The surface this antibody covers on its target, a carrier domain-containing protein, is made of short stretches of helix and the loops beside them. One side is rich in aspartates, with a proline and a tryptophan among them. The other is largely hydrophobic, lined with leucines and valines.

Target sequence: MTTALAGTAEFRTLLEEELGLYLEEEDLDRPLDDFPDWDSVLLLRLVTVVERVVGRRIPVADLLEVRTFRQMHQVVTEP

The binder is an antibody Fv, with a heavy chain (HC) and a light chain (LC). It starts as: VH: QVQLVQSGAEVKKPGASVKVSCKAFGYTFTNFPIHWVRQAPGQGLEWVGWIRPYNGNTNYAQKFQGRVTMTRDTSISTAYMELSRLRSDDTAVYYCARLVMWKGFFDIWGQGTMVTVSS VL: DIQMTQSPSSVSASVGDRVTIACRASESIGFLLNWYQQRPGKAPQLLIYAASLLESGVPSRFSGSGSGTDFTLTINSLQPEDFATYYCQQVNFGLSTFGGGTKLEIK

Predicted structure:
Amino acid sequence: MTTALAGTAEFRTLLEEELGLYLEEEDLDRPLDDFPDWDSVLLLRLVTVVERVVGRRIPVADLLEVRTFRQMHQVVTEP
Amino acid sequence: QVQLVQSGAEVKKPGASVKVSCKAFGYTFTNFPIHWVRQAPGQGLEWVGWIRPYNGNTNYAQKFQGRVTMTRDTSISTAYMELSRLRSDDTAVYYCARLVMWKGFFDIWGQGTMVTVSS
Amino acid sequence: DIQMTQSPSSVSASVGDRVTIACRASESIGFLLNWYQQRPGKAPQLLIYAASLLESGVPSRFSGSGSGTDFTLTINSLQPEDFATYYCQQVNFGLSTFGGGTKLEIK
């Protein structure tokens, strides 16, 4: 089943279901440093899940430079 | 300036304990785990464990279970590593390092603390 | 536990040479592999993270590659300041583990 990631609601659902990260819409603009459970293992899982869902490679270098989950969503949804 | 500053060199006898401090400057101490890594003279890097300052949770390498205790005092932004029942092969430089959680690397290292265990 | 095997343990080379250092993980770690440089008497410094990404200020003569279990660090056109010991590292999957190190010496 392919999950559309076009909206932030779908992205938050992916984070909850695949990574166990529970974020409100307002949390998407907070600095990543505020989330002590967000780590590199979860980043690896995110990359794996998103590449499976969208069927293409995503730019890990760009993901590592984002400052918020909203920016992360923008990176993973760009063609 | 972001940095980690460690306590000074220690000389101990076998069977004693040592407690090394690591004080953080220039960043929010509670946001980043502190890892401890040691290096015996002429040898490689050996991971000892980590502490998460915001809640005090720890994880230790199996080799050190039962001998190491990691603590912190958030009011002075300081992490501690205590190693007990010292042996001569515990002689090493002990480093603290800050982990950037989502990037998975140590970006800032302390200067190191030499611990010498001699009979 | 994940073991990191690093080879060679030492290498002699000249300024201007190309050097390649290998690191192998006992199980797949994806791209979660870092390289550190340690000069004598100093703490280690991050060179490369996520297998291939250069830390800020690291010269472009350093490069990393690999994913899964097999990784390499390459130094093109060695400079005098590059003679140091190099460590690979994984930090995740419950523990942090370093490779045994590769000492790069002047020939």
């Amino acid at each position: 089943m392919t999950t559309a990631l076009a909206g932030t609601a779908e992205f938050r659902t992916l984070l909850e279901e695949e990574l166990g990260l529970y974020l409100e819409e307002e949390d998407l603009d907070r600095p990543l440093d505020d989330f002590p459970d967000w780590d590199s293992v979860l980043l690896l899982r995110l990359v794996t899940v998103v590449e499976r869902v969208v069927g293409r490679r995503i730019p890990v270098a760009d993901l590592l430079e984002v400052r918020t989950f909203r920016q992360m969503h923008q990176v993973v949804t760009e063609p | 300036q972001v940095q980690l500053v460690q306590s000074g060199a220690e000389v101990k006898k076998p069977g004693a304990s040592v407690k090394v401090s690591c004080k953080a400057f220039g960043y929010t101490f509670t946001n980043f785990p502190i890892h401890w890594v040691r290096q015996a003279p002429g040898q490689g890097l050996e991971w000892v464990g980590w502490i998460r300052p915001y809640n005090g949770n720890t994880n230790y390498a199996q080799k050190f279970q039962g001998r190491v205790t990691m603590t912190r005092d958030t009011s002075i932004s300081t992490a501690y590593m205590e190693l007990s029942r010292l042996r001569s092969d515990d002689t090493a430089v002990y480093y603290c390092a800050r982990l950037v959680m989502w990037k998975g690397f140590f970006d800032i290292w302390g200067q190191g603390t030499m611990v010498t265990v001699s009979s | 536990d994940i073991q990191m095997t690093q080879s060679p343990s030492s290498v002699s080379a000249s300024v201007g040479d190309r050097v390649t250092i290998a690191c192998r993980a006992s199980e797949s770690i994806g791209f979660l592999l870092n390289w550190y440089q340690q000069r004598p008497g100093k703490a280690p410094q991050l060179l490369i993270y996520a297998a291939s990404l250069l830390e800020s200020g690291v010269p472009s003569r350093f490069s990393g590659s690999g994913s899964g279990t097999d990784f390499t660090l390459t130094i093109n056109s060695l400079q005098p300041e590059d003679f140091a010991t190099y460590y690979c590292q994984q930090v995740n999957f419950g523990l942090s583990t370093f490779g045994g190190g590769t000492k790069l010496e002047i020939k």

Numbering is sequential along each chain, and residues without an HC or LC label belong to the target. All structures and outcomes here are computed, and none has been tested by experiment. Each design mutates the working design, meaning the best one so far.

## Design 1: Prolines in CDR-H3

With HC M101→P and HC K103→P, predicted affinity falls sharply. HC M101 had rested on D39 and made a backbone-to-backbone hydrogen bond with S40, while HC K103 lay against L64. The mutant cannot be placed reliably. Proline restricts the backbone and lacks an amide hydrogen, so either mutation could disrupt the loop.

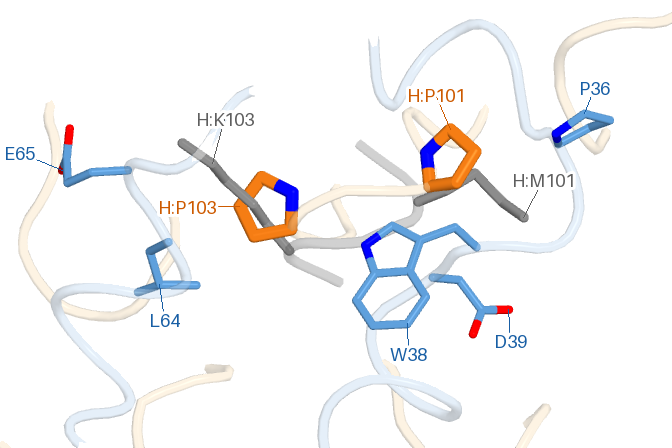
HC M101→P and HC K103→P, with old side chains in gray, new ones in orange, and target residues including D39 and L64 in blue. Only one of the repeated predictions is pictured each time, with dashes for its possible hydrogen bonds; the discussion ignores those that don't recur across predictions.

## Design 2: Tryptophan at LC 32

LC L32→W scores far below the working design. The leucine, in CDR-L1, fits against S40 and L44 on a target helix. With tryptophan no convincing complex emerges, perhaps because the rings need more room than is available.

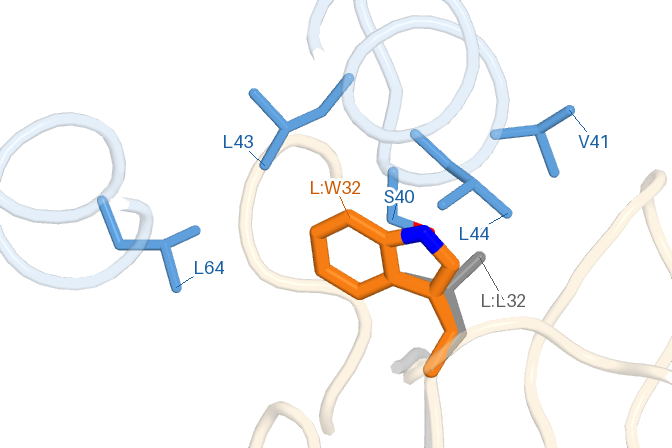
LC L32→W, laid onto the earlier design's pose, near S40, L43 and L44.

## Design 3: Valine at LC 32

LC L32→V also greatly reduces predicted binding, leaving the antibody's placement uncertain. Valine is shorter and branches closer to the backbone, so it may fail to reach S40 and L44. Hydrophobicity alone seems insufficient here.

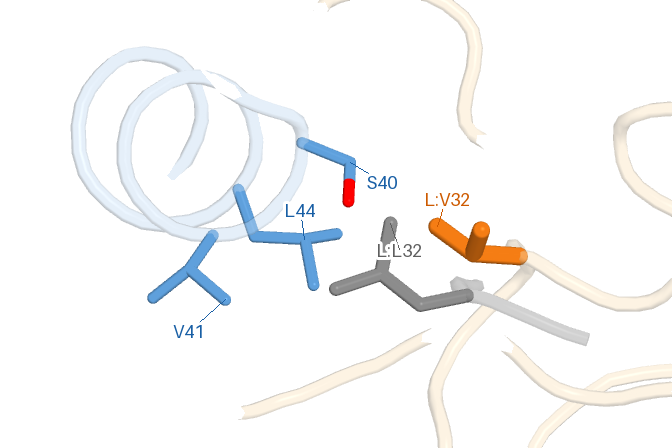
LC L32→V beside S40, V41 and L44.

## Design 4: Serine and glutamate in CDR-H3

HC W102→S and HC K103→E together lower predicted affinity steeply. The original pair touches D33, W38 and L64, and the mutant has no dependable binding mode. Losing a large aromatic surface could be responsible, as could adding negative charge near an acidic target.

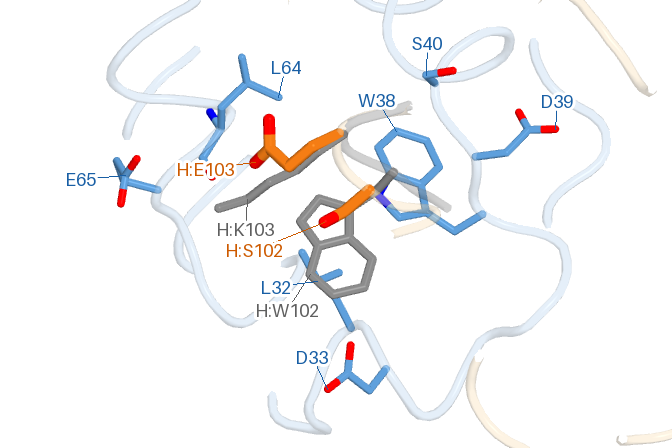
HC W102→S and HC K103→E, laid onto the earlier design's pose, near D33, W38 and L64.

## Design 5: HC 54 and LC 91

Predicted affinity rises with HC Y54→N and LC V91→T. Neither old residue had a consistent contact. Now HC N54 grazes P36, LC T91 brushes S40, and LC F31 gains packing against L43. The benefit may be indirect and cannot be assigned to either mutation alone. Both enter the working design.

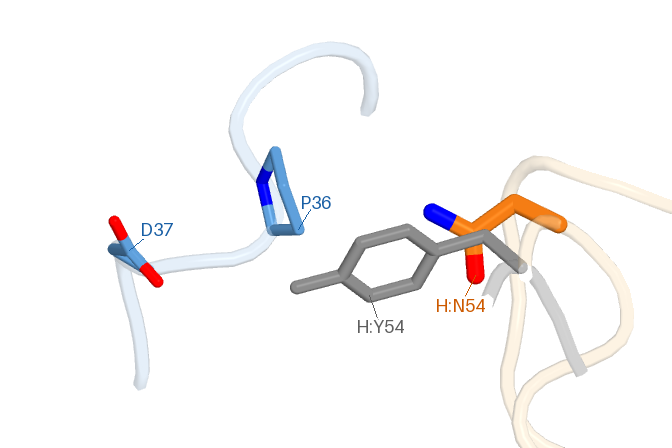
HC Y54→N near P36 and D37.

## Design 6: HC 101 and HC 104

Combining HC M101→P with HC G104→H scores far below the new working design. The methionine had engaged D39 and S40, with the glycine just skimming S40, but the mutant finds no clear position. Proline may disturb the backbone hydrogen bond to S40, and histidine may crowd the same spot.

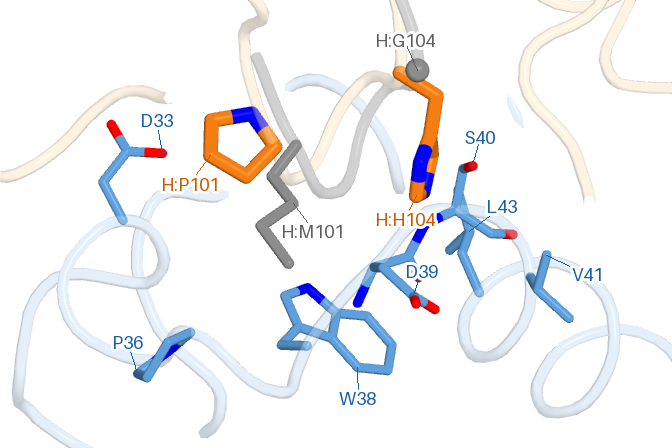
HC M101→P and HC G104→H, laid onto the earlier design's pose, around D39 and S40.

## Design 7: Serine at LC 93

LC F93→S leaves predicted binding essentially unchanged. Packing against V41 gives way to a hydrogen bond with D39. LC T91 also gains a backbone hydrogen bond to S40, while HC R52 loses its bond to the P36 backbone. The gains and losses appear to cancel, and the working design keeps LC F93.

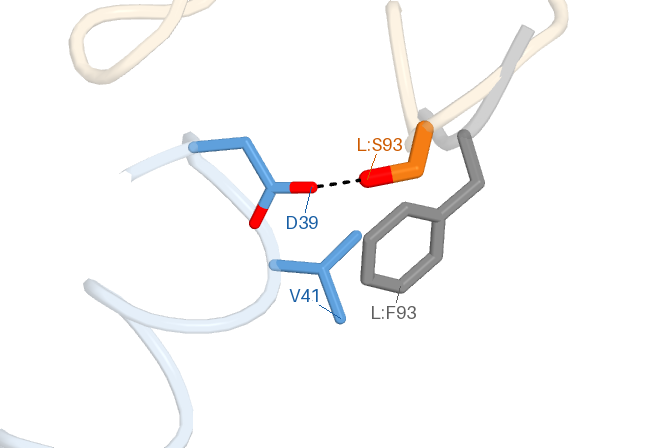
LC F93→S beside D39 and V41.

## Design 8: Larger residues in CDR-L2

With LC A50→L and LC L53→Y, predicted binding is reduced. LC 50 goes from grazing L64 to resting against it, and LC 53 extends its reach from A61 to V60 and L64. However, HC K103 loses L64, and LC F31 loses L43 and V47. The added bulk seems to displace more useful contacts.

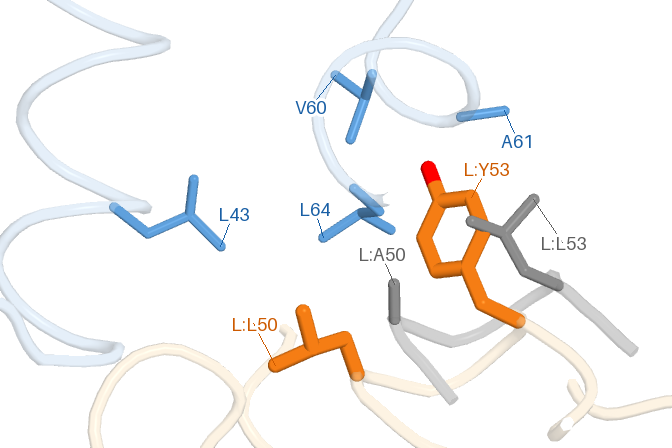
LC A50→L and LC L53→Y near V60, A61 and L64.

## Design 9: Isoleucine at LC 31

LC F31→I lowers predicted affinity. The phenylalanine spans L43, L44, V47 and V60, whereas isoleucine reaches only V60. A new contact between HC N31 and D33 does not compensate, which suggests that a ring bridging these helical residues is valuable.

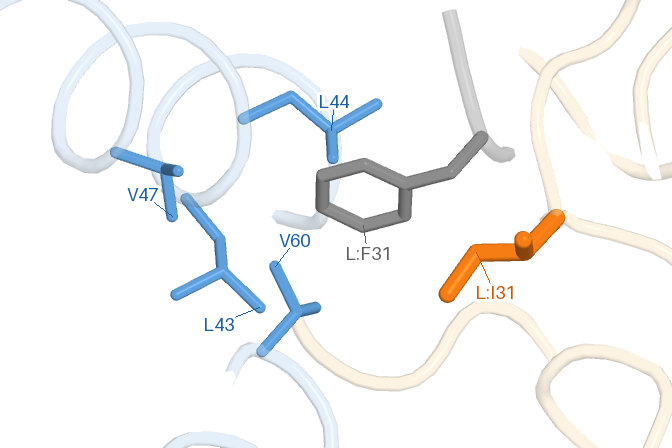
LC F31→I with L43, L44, V47 and V60.

## Design 10: HC 31 and LC 53

HC N31→M paired with LC L53→W scores far below the working design. The asparagine had hydrogen-bonded to D34, and the leucine had touched A61. Methionine cannot replace that bond and tryptophan may be too bulky, but without a trustworthy structure the cause stays open.

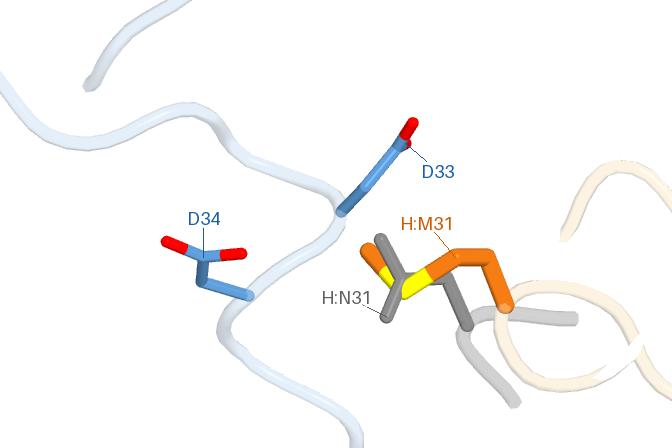
HC N31→M beside D33 and D34.

## Design 11: Tyrosines in CDR-H2

With HC R52→Y and HC N54→Y, predicted affinity rises sharply. The arginine's hydrogen bond to the P36 backbone and the asparagine's faint contact are replaced by both tyrosines lying against P36. HC N31 also gains packing against D33.

Aromatic rings often pair well with proline, which plausibly explains the gain. Both mutations are kept, returning HC 54 to its starting residue.

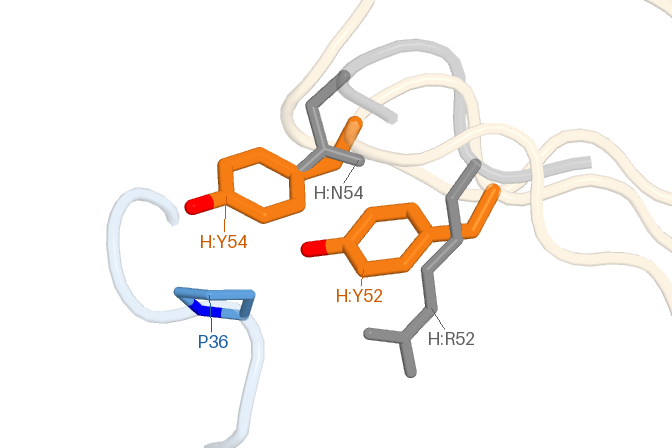
HC R52→Y and HC N54→Y around P36.

## Design 12: Asparagine at HC 101

HC M101→N improves predicted binding. Asparagine preserves the D39 contact and the backbone bond with S40, and trades methionine's packing against P36 for hydrogen bonds to the backbones of P36 and W38. A short amide seems well matched to this loop's available peptide groups. The mutation joins the working design.

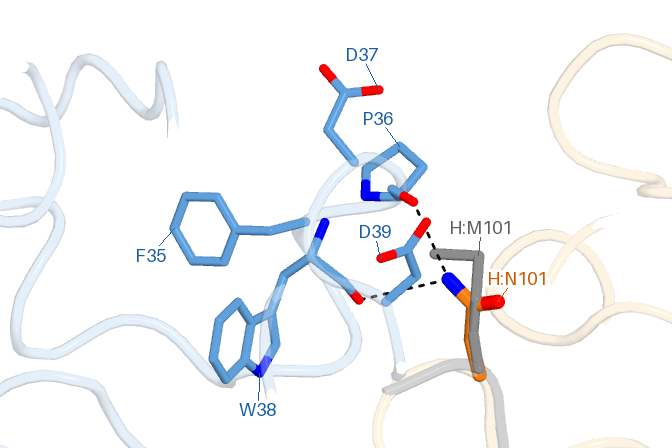
HC M101→N beside P36, W38 and D39.

## Design 13: HC 102 and LC 31

Predicted affinity falls steeply with HC W102→I and LC F31→M. In the working design, the tryptophan contacts target L32, W38, D39, L43 and L64 and hydrogen-bonds to D33, while the phenylalanine covers the hydrophobic patch around L44. The mutant has no reliable fit, probably because the replacements cannot reproduce those broad ring surfaces.

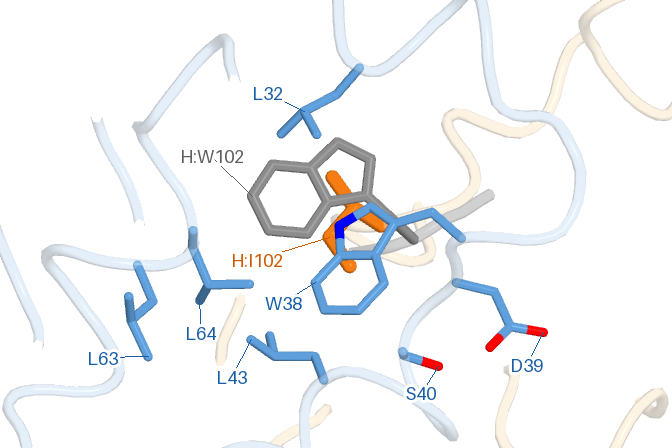
HC W102→I among target L32, W38, L43 and L64.

## Design 14: Glutamine at HC 104

HC G104→Q greatly reduces predicted binding. Glutamine presses against S40, which glycine only skimmed. HC Y52 gains a hydrogen bond to the P36 backbone and LC L53 reaches L64, but HC N31 loses its D33 packing and D34 bond, and HC N101 loses its bond to P36. A side chain here may push the heavy chain out of position.

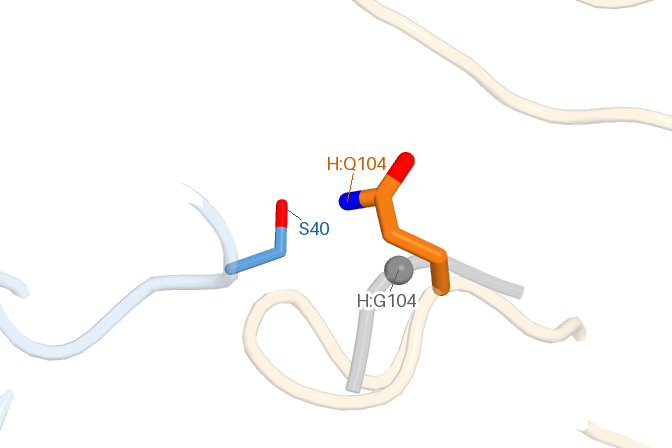
HC G104→Q next to S40.

## Design 15: Leucines at HC 102 and LC 31

HC W102→L with LC F31→L scores far below the working design. The ring contacts around W38 and L44 give way to an unresolved interface. Leucine is hydrophobic but neither flat nor able to bond to D33, again suggesting that at least one of these rings matters.

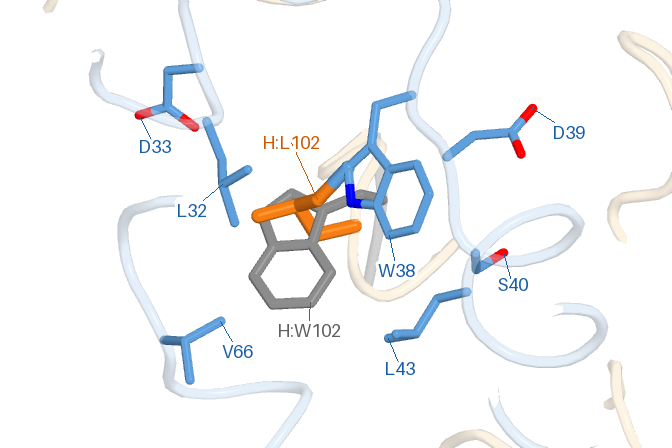
HC W102→L near D33, W38 and L43.

## Design 16: Tyrosines at HC 32 and HC 102

With HC F32→Y and HC W102→Y, predicted affinity drops a long way. HC 32 keeps its D33 contact and adds a hydrogen bond there, and LC T91 gains a backbone bond to S40. HC Y102 still touches target L32, W38 and D39, but loses L43, L64 and its bond to D33. The smaller ring is the likelier cause, though the pairing prevents certainty.

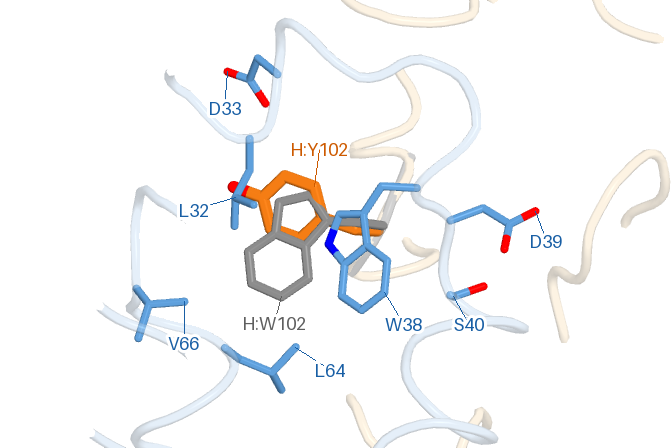
HC W102→Y near D33, W38, D39 and L64.

## Design 17: HC 101 and LC 31

Predicted binding is much reduced by HC N101→A and LC F31→R, and no credible complex forms in the model. Alanine lacks the amide that can bond to the P36 and W38 backbones. Arginine would bring a charge to the patch of L43, L44, V47 and V60. Either could be costly.

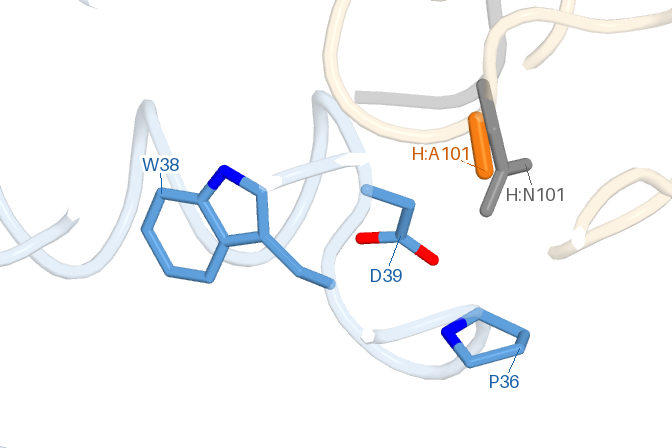
HC N101→A beside P36, W38 and D39.

## Design 18: HC 31 and LC 32

HC N31→H plus LC L32→Y sends predicted affinity sharply down. Histidine keeps the bond to the D33 backbone but loses the D33 packing, and merely rests against D34. Tyrosine retains the S40 and L44 contacts and bonds to the S40 backbone, while HC Y52 bonds to the P36 backbone. However, HC W102 loses L43, and LC F31 loses L43 and V47. The new hydrogen bonds apparently cannot offset the losses.

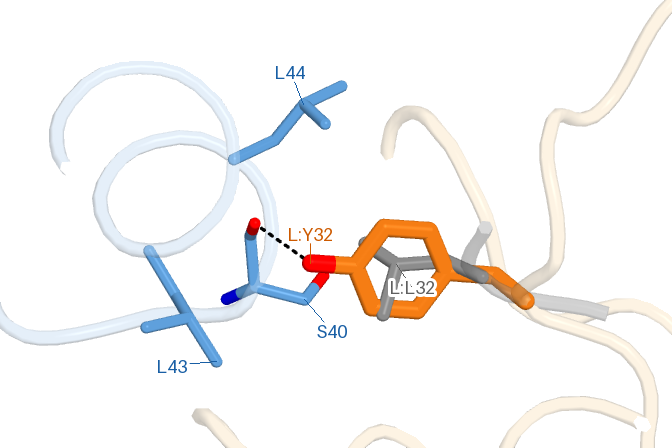
LC L32→Y beside S40, L43 and L44.

## What this target wants

The best overall is design 12, which scores far above the start and differs from it by HC R52→Y, HC M101→N and LC V91→T.

Its sequence is: VH: QVQLVQSGAEVKKPGASVKVSCKAFGYTFTNFPIHWVRQAPGQGLEWVGWIYPYNGNTNYAQKFQGRVTMTRDTSISTAYMELSRLRSDDTAVYYCARLVNWKGFFDIWGQGTMVTVSS VL: DIQMTQSPSSVSASVGDRVTIACRASESIGFLLNWYQQRPGKAPQLLIYAASLLESGVPSRFSGSGSGTDFTLTINSLQPEDFATYYCQQTNFGLSTFGGGTKLEIK

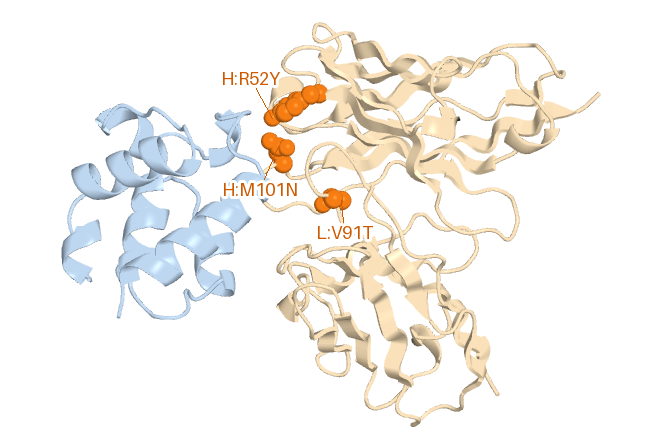
The final complex, with the target in pale blue, the binder in pale orange, and side chains that differ from the start as orange spheres.

The predictions favor an interface built around aromatic rings. Tryptophan at HC 102 reaches from D33 and W38 across to L43 and L64, although it is only ever mutated alongside another residue. Phenylalanine at LC 31 covers L43, L44, V47 and V60, and tyrosines at HC 52 and HC 54 sit against P36.

On the acidic side, they favor short hydrogen-bonding side chains: asparagine at HC 101 for the backbone of the target loop and, less certainly, asparagine at HC 31 for D33 and D34. Near S40, fit appears to matter most, with leucine preferred at LC 32 and glycine at HC 104. LC 93 is more forgiving, accepting phenylalanine or serine.

The predictions argue against prolines in CDR-H3, extra bulk in CDR-L2 and smaller replacements for the central rings. Above all, a new contact tends not to raise predicted affinity if it pulls LC F31 off its hydrophobic patch or costs the heavy-chain asparagines their hydrogen bonds.